Nanobody replacements against an HNH endonuclease

Target, an HNH endonuclease from Caudoviricetes: MQEEQWVEVEGYPNYAVSSYGRVMNVNTGEELSLRDNGRGYMRVALSNEGRVRDFYVQQLVAQAFFGAFDAGEQIEWVNGDRSNNQLENLRLKKRSRQMLYDEYGYVEDQSKVRGERVRIVETGQVFRTARDCARHINGNFSAIYKCLRGDRNYHRGYSFEYYKEEAEAA

Starting nanobody binder, numbered sequentially along its chain: EVQLVESGGGLVQPGGSLRLSCAASGFTFIFNYMSWVRQAPGKGLEWIGRISSRGTTKYNPSLQSLVTISRDNSKNTLYLQMNSLRAEDTATYYCARSILLNFNFDYWGQGTTVTVSS

Predicted complex (target, then binder):
Amino acid sequence: MQEEQWVEVEGYPNYAVSSYGRVMNVNTGEELSLRDNGRGYMRVALSNEGRVRDFYVQQLVAQAFFGAFDAGEQIEWVNGDRSNNQLENLRLKKRSRQMLYDEYGYVEDQSKVRGERVRIVETGQVFRTARDCARHINGNFSAIYKCLRGDRNYHRGYSFEYYKEEAEAA
Amino acid sequence: EVQLVESGGGLVQPGGSLRLSCAASGFTFIFNYMSWVRQAPGKGLEWIGRISSRGTTKYNPSLQSLVTISRDNSKNTLYLQMNSLRAEDTATYYCARSILLNFNFDYWGQGTTVTVSS
């Protein structure tokens, strides 16, 4: 365990937050009781000039030790325990963008894609869904499904098949 | 290794001023509260004041008008400005790293001696 360090809570000079996730009134030396919000997130009430405000402890720790956050950064608990707000259990994580399109349609994180894909036979282009394929060819995904099940031969001049990527060796 | 090294002590005339420095190393200075403490010959320890990680100060009320604590986080240095010194301010002055939970100090400097004498 790293040595415990204490940093003044910004805007609340009577309080400090520690690298172990403790909160103290620096004038009385009393450690404040933390309250679970019912879902494992720890909160504490701090007062300044007679006004009381609740804060999430992970936010106090992160602001004190990591500084100001960029927009879109989120606090993550490394071991998944939201009540463990030690600095070593917290990190800032940028929000991942879900999926990005490219000029041929829709691109996604291939490591997470499961299920049946659709391929245009004539071009070799592969899409995650019939709907994405329809968007690419400015067509109708219901017509593509008819092609896939054999009720129709062509749509917009193309034929279609279900595509299953070969598994890569680990 | 944590090291705190005080400097700037010496002989000063009554009514004079003195600025003490404390060079800190071996820990993340900006994440710590720091204190000044003094001990007059034959007396116990007297807390002078503390400064937060963000620069907020708190002083011993009996010394509040005579002292100013500051820090330069870019130089890892703590300062004590003392004014209107009197003979009873003769003491060894220590900087210390504060452990707020127990109102204790876990690391101390060697001290620097201030003598106020005609």

All structures and binding outcomes here are predictions from modeled target–binder complexes, not measurements.

Trial 1. Problem: How does Phe31→Arg/Ser52→Met/Leu100→Gly affect the starting binder? Solution: Predicted affinity decreases sharply, and no reliable pose emerges. Originally, Phe31 in CDR1 rests against target Gln5, Val7 and Phe65, Ser52 in CDR2 hydrogen-bonds to target Glu8, and Leu100 in CDR3 meets target Trp6 and Met24. Lost nonpolar contact and a lost hydroxyl could both contribute.

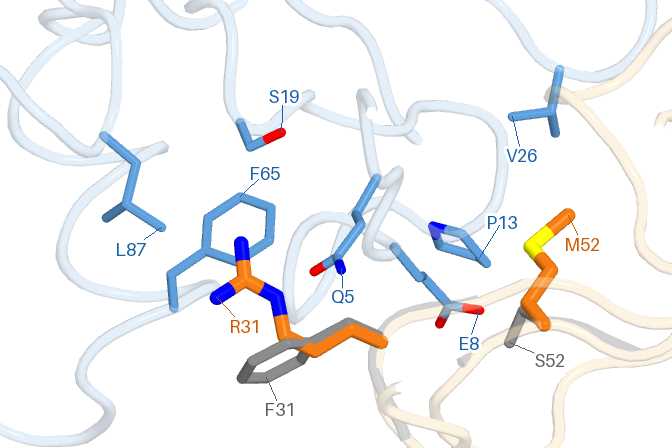
Phe31→Arg/Ser52→Met on the earlier pose, with old side chains gray, new ones orange and target residues, including Gln5, Glu8 and Phe65, blue. The close-ups each come from a single predicted structure, whose polar contacts are dashed; the description keeps to bonds found in a majority of the models.

Trial 2. Problem: What follows from Phe31→Tyr/Ser53→Ile in the starting binder? Solution: It scores far below the running best and cannot be placed reliably. Ser53 in CDR2 had touched target Val7 and hydrogen-bonded to the Glu8 backbone. Isoleucine removes that hydroxyl, while tyrosine adds one beside a largely nonpolar patch; either might be responsible.

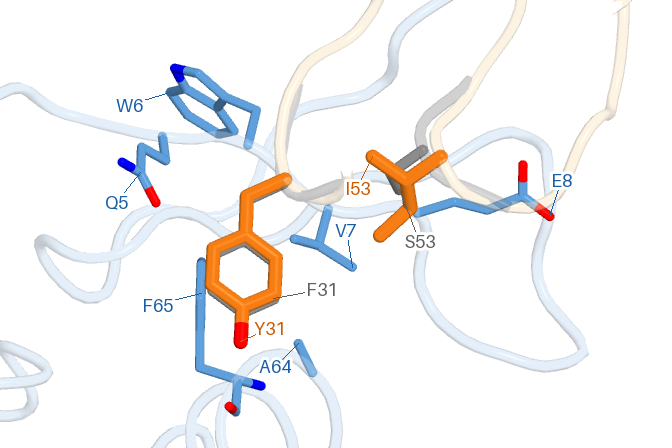
Phe31→Tyr/Ser53→Ile on the earlier pose, beside target Val7, Glu8 and Phe65.

Trial 3. Problem: How does the binder fare with Leu101→Phe in CDR3? Solution: The replacement is predicted to be neutral and is not kept. Leucine touches target Met24, whereas phenylalanine lies against target Asn27, apparently an even exchange.

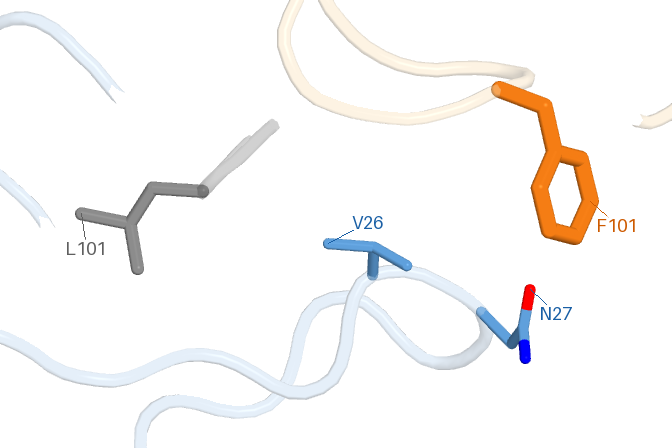
Leu101→Phe in the new pose, near target Val26 and Asn27.

Trial 4. Problem: What does Ile30→Arg/Leu100→Gly do to the binder? Solution: Predicted affinity is about unchanged, so the start remains the running best. Neither residue at CDR1 position 30 makes lasting contact. Glycine gives up leucine's contacts with target Trp6 and Met24 and only grazes Val26, but binder Ile99 now reaches Trp6, perhaps compensating. This suggests that trial 1 suffered mainly from its other replacements.

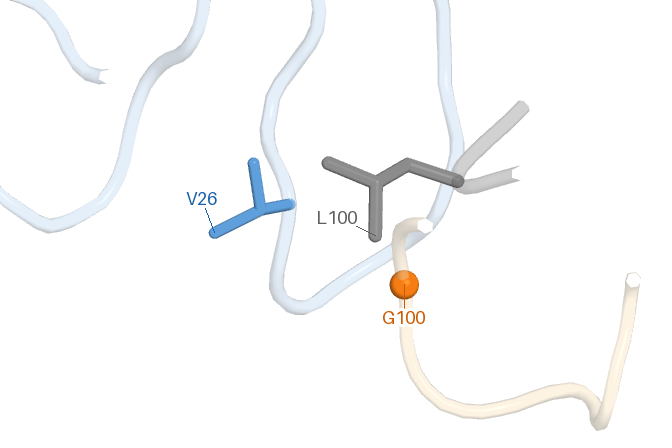
Leu100→Gly in the new pose, near target Val26.

Trial 5. Problem: What happens with binder Ser52→Lys alone? Solution: It is predicted to be strongly deleterious, leaving no dependable pose. Although lysine could in principle pair with target Glu8, the small serine already hydrogen-bonds to it, and a long side chain probably does not fit.

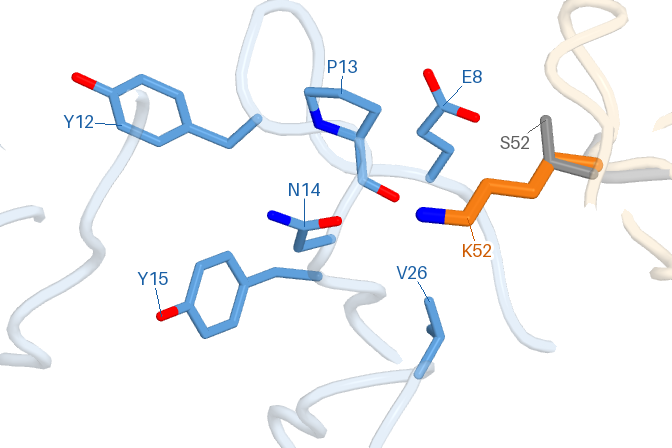
Ser52→Lys on the earlier pose, among target Glu8, Pro13, Tyr15 and Val26.

Trial 6. Problem: How does Asn102→Lys in the binder's CDR3 compare? Solution: Predicted affinity increases, making this the running best. Neither side chain contacts the target steadily, so the effect may be indirect. Binder Ile99 gains target Trp6, and binder Leu100 gains target Val26 and Gly29, while binder Leu101 and Phe103 lose their contacts.

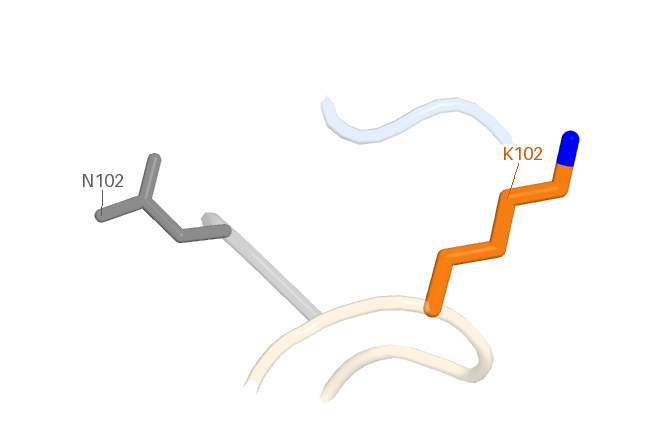
Asn102→Lys in the new pose, with no target residue close enough to draw.

Trial 7. Problem: With Lys102 carried forward, what does Phe31→Thr/Ile99→Gln do to the binder? Solution: The variant scores far below the running best. Threonine retains contact with target Gln5, Val7 and Phe65 and hydrogen-bonds to Gln5, but the backbone hydrogen bond to target Trp6 disappears. Glutamine loses isoleucine's contacts with target Trp6 and Met24. Both replacements reduce nonpolar surface, a plausible cost.

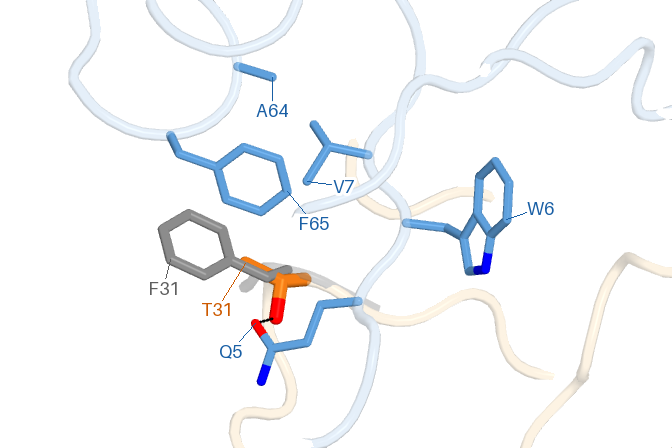
Phe31→Thr beside target Gln5, Trp6, Val7 and Phe65.

Trial 8. Problem: What is the effect of binder Phe31→Glu/Leu100→Phe? Solution: Predicted affinity decreases steeply, and the pose becomes uncertain. Glutamate would bring a charge to the phenylalanine site beside target Val7 and Phe65. The new ring might also crowd target Met24, Val26 and Gly29, where leucine sits in the running best.

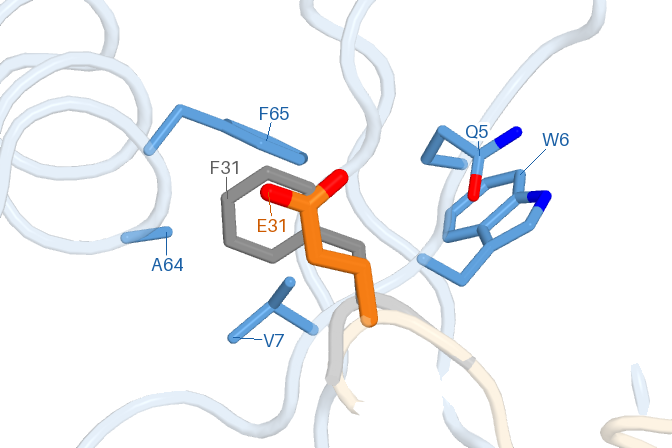
Phe31→Glu beside target Gln5, Val7 and Phe65.

Trial 9. Problem: How does the binder respond to Phe31→Thr/Arg50→Ile/Arg97→His? Solution: The combination is predicted to be strongly deleterious, with no trustworthy pose. Besides the aromatic ring, it removes CDR2's Arg50, which hydrogen-bonds to target Asn27 and the Val26 backbone, and CDR3's Arg97, which forms a salt bridge with target Glu3. Their individual costs cannot be separated.

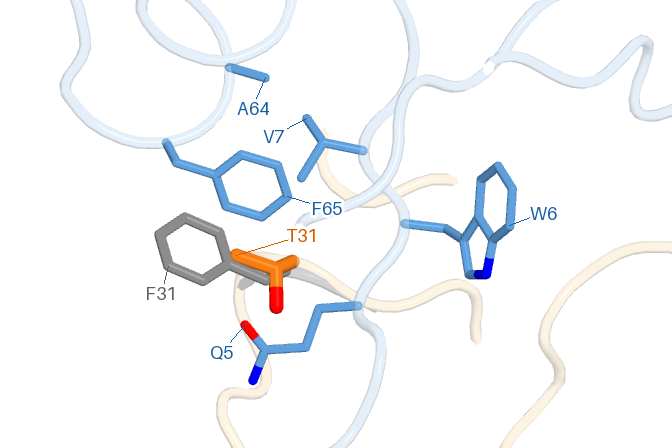
Phe31→Thr on the earlier pose, near target Gln5, Val7 and Phe65.

Trial 10. Problem: Where does Ser53→Thr/Leu101→Pro/Phe103→Arg leave the binder? Solution: It scores above the running best and takes its place. Threonine preserves serine's contacts with target Val7 and the Glu8 backbone. Proline settles against target Met24 and Gly29, whereas leucine had no lasting contact, and position 103 stays unengaged. Binder Arg54 also gains a salt bridge with target Glu10. These gains may explain the result, but no single replacement can be credited.

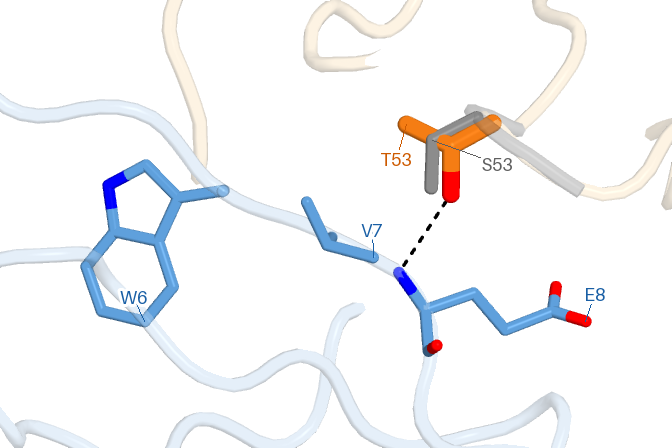
Ser53→Thr beside target Trp6, Val7 and Glu8.

Trial 11. Problem: What does Asn32→Tyr in CDR1 do to this updated binder? Solution: Predicted affinity decreases greatly. Asparagine only brushes target Gln5 and Trp6, and the tyrosine variant has no reliable pose, so the contacts leave the loss unexplained.

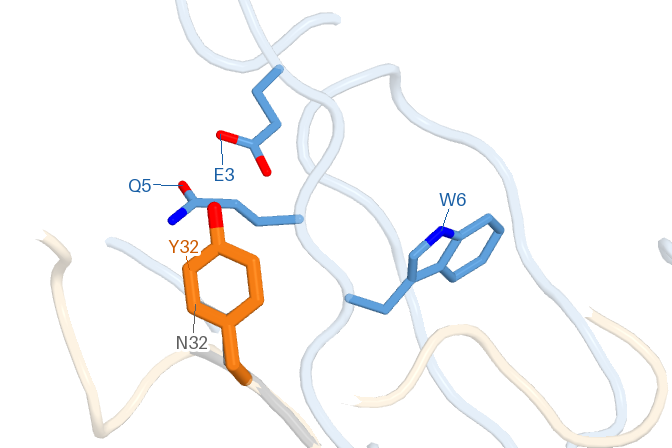
Asn32→Tyr on the earlier pose, near target Glu3, Gln5 and Trp6.

Trial 12. Problem: What does Asn32→Tyr/Ser98→Asp do to the same binder? Solution: The pair is predicted to be beneficial and is carried forward. Tyrosine now rests on target Gln5, while CDR3 position 98 has no steady target contact before or after. Only Asp98 distinguishes this variant from trial 11, so it may help the loops accommodate tyrosine. Its effect without Tyr32 is untested.

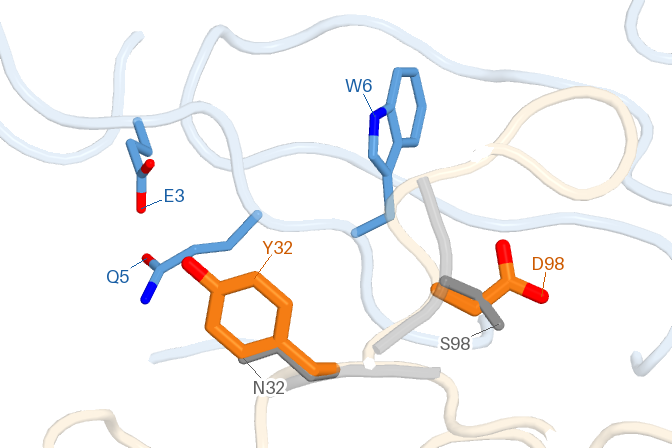
Asn32→Tyr/Ser98→Asp with target Glu3, Gln5 and Trp6.

Trial 13. Problem: How does Phe105→Tyr in the binder's CDR3 fare? Solution: It scores about level with the running best and is not kept. Neither ring engages the target steadily, which probably explains why the added hydroxyl matters little.

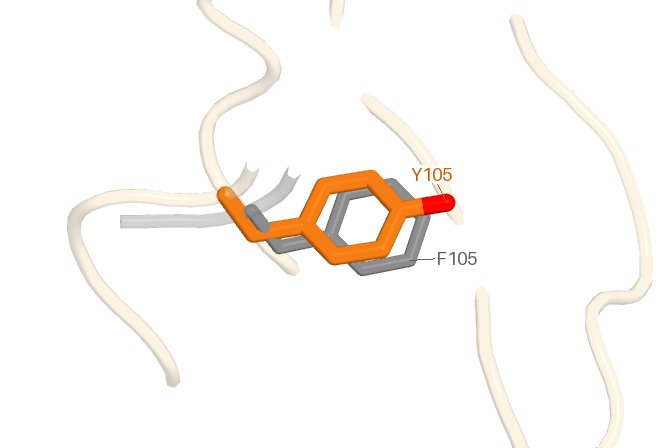
Phe105→Tyr, with no target residue close enough to draw.

Trial 14. Problem: What results from binder Thr53→Ser? Solution: The reversion is predicted to be neutral, and threonine stays. Serine only skims target Val7 and loses the hydrogen bond to the Glu8 backbone. Binder Arg54 takes up that bond, possibly compensating, though it loses its salt bridge with target Glu10.

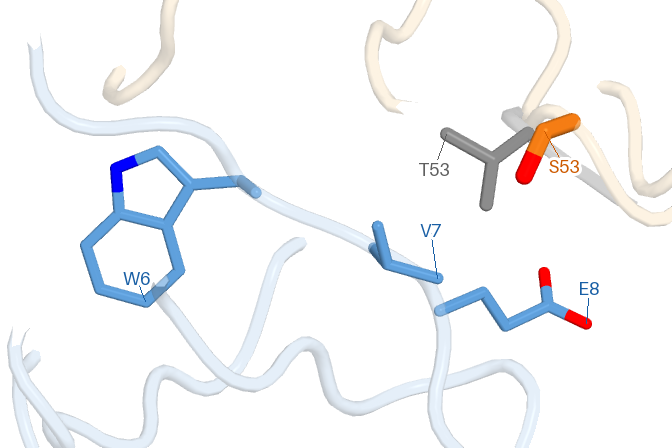
Thr53→Ser beside target Trp6, Val7 and Glu8.

Trial 15. Problem: What happens with binder Phe31→Val alone? Solution: Predicted affinity decreases sharply. Valine keeps contact with target Val7 but no longer reaches Gln5 or Phe65. Being nonpolar is apparently insufficient here without the reach of phenylalanine's ring.

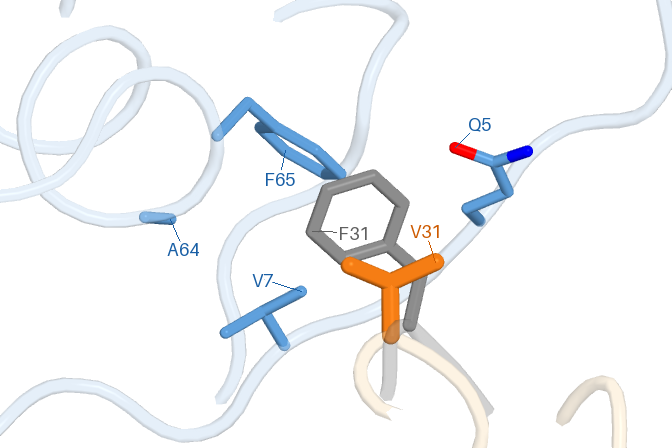
Phe31→Val beside target Gln5, Val7 and Phe65.

The overall best design comes from trial 12 and scores far above the start. It carries Asn32→Tyr/Ser53→Thr/Ser98→Asp/Leu101→Pro/Asn102→Lys/Phe103→Arg.

Final sequence: EVQLVESGGGLVQPGGSLRLSCAASGFTFIFYYMSWVRQAPGKGLEWIGRISTRGTTKYNPSLQSLVTISRDNSKNTLYLQMNSLRAEDTATYYCARDILPKRNFDYWGQGTTVTVSS

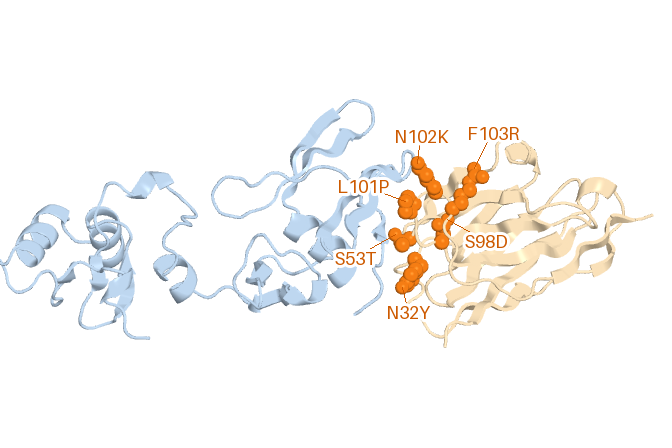
The final complex, with the target pale blue, the binder pale orange and side chains that differ from the start as orange spheres.

Against this target, the predictions favor phenylalanine at binder position 31, spanning target Gln5, Val7 and Phe65, and small hydroxyl side chains beside target Glu8: serine at 52 and serine or threonine at 53. The modeled interface also uses binder Tyr33 against target Trp6, Val7, Glu8, Ala16 and Val26, binder Thr56 at target Glu8, and binder Arg54 and Arg97 at target Glu10 and Glu3, respectively, although none of these is tested alone.

In CDR3, the predictions favor Lys102, and Asp98 when Tyr32 is present. Nonpolar Leu100 and Pro101 cover target Met24, though both positions tolerate some change. The replacements to avoid, according to the models, are valine at 31, lysine at 52 and Tyr32 without Asp98. Polar or charged residues at 31 also look unfavorable, although they appear only alongside other replacements.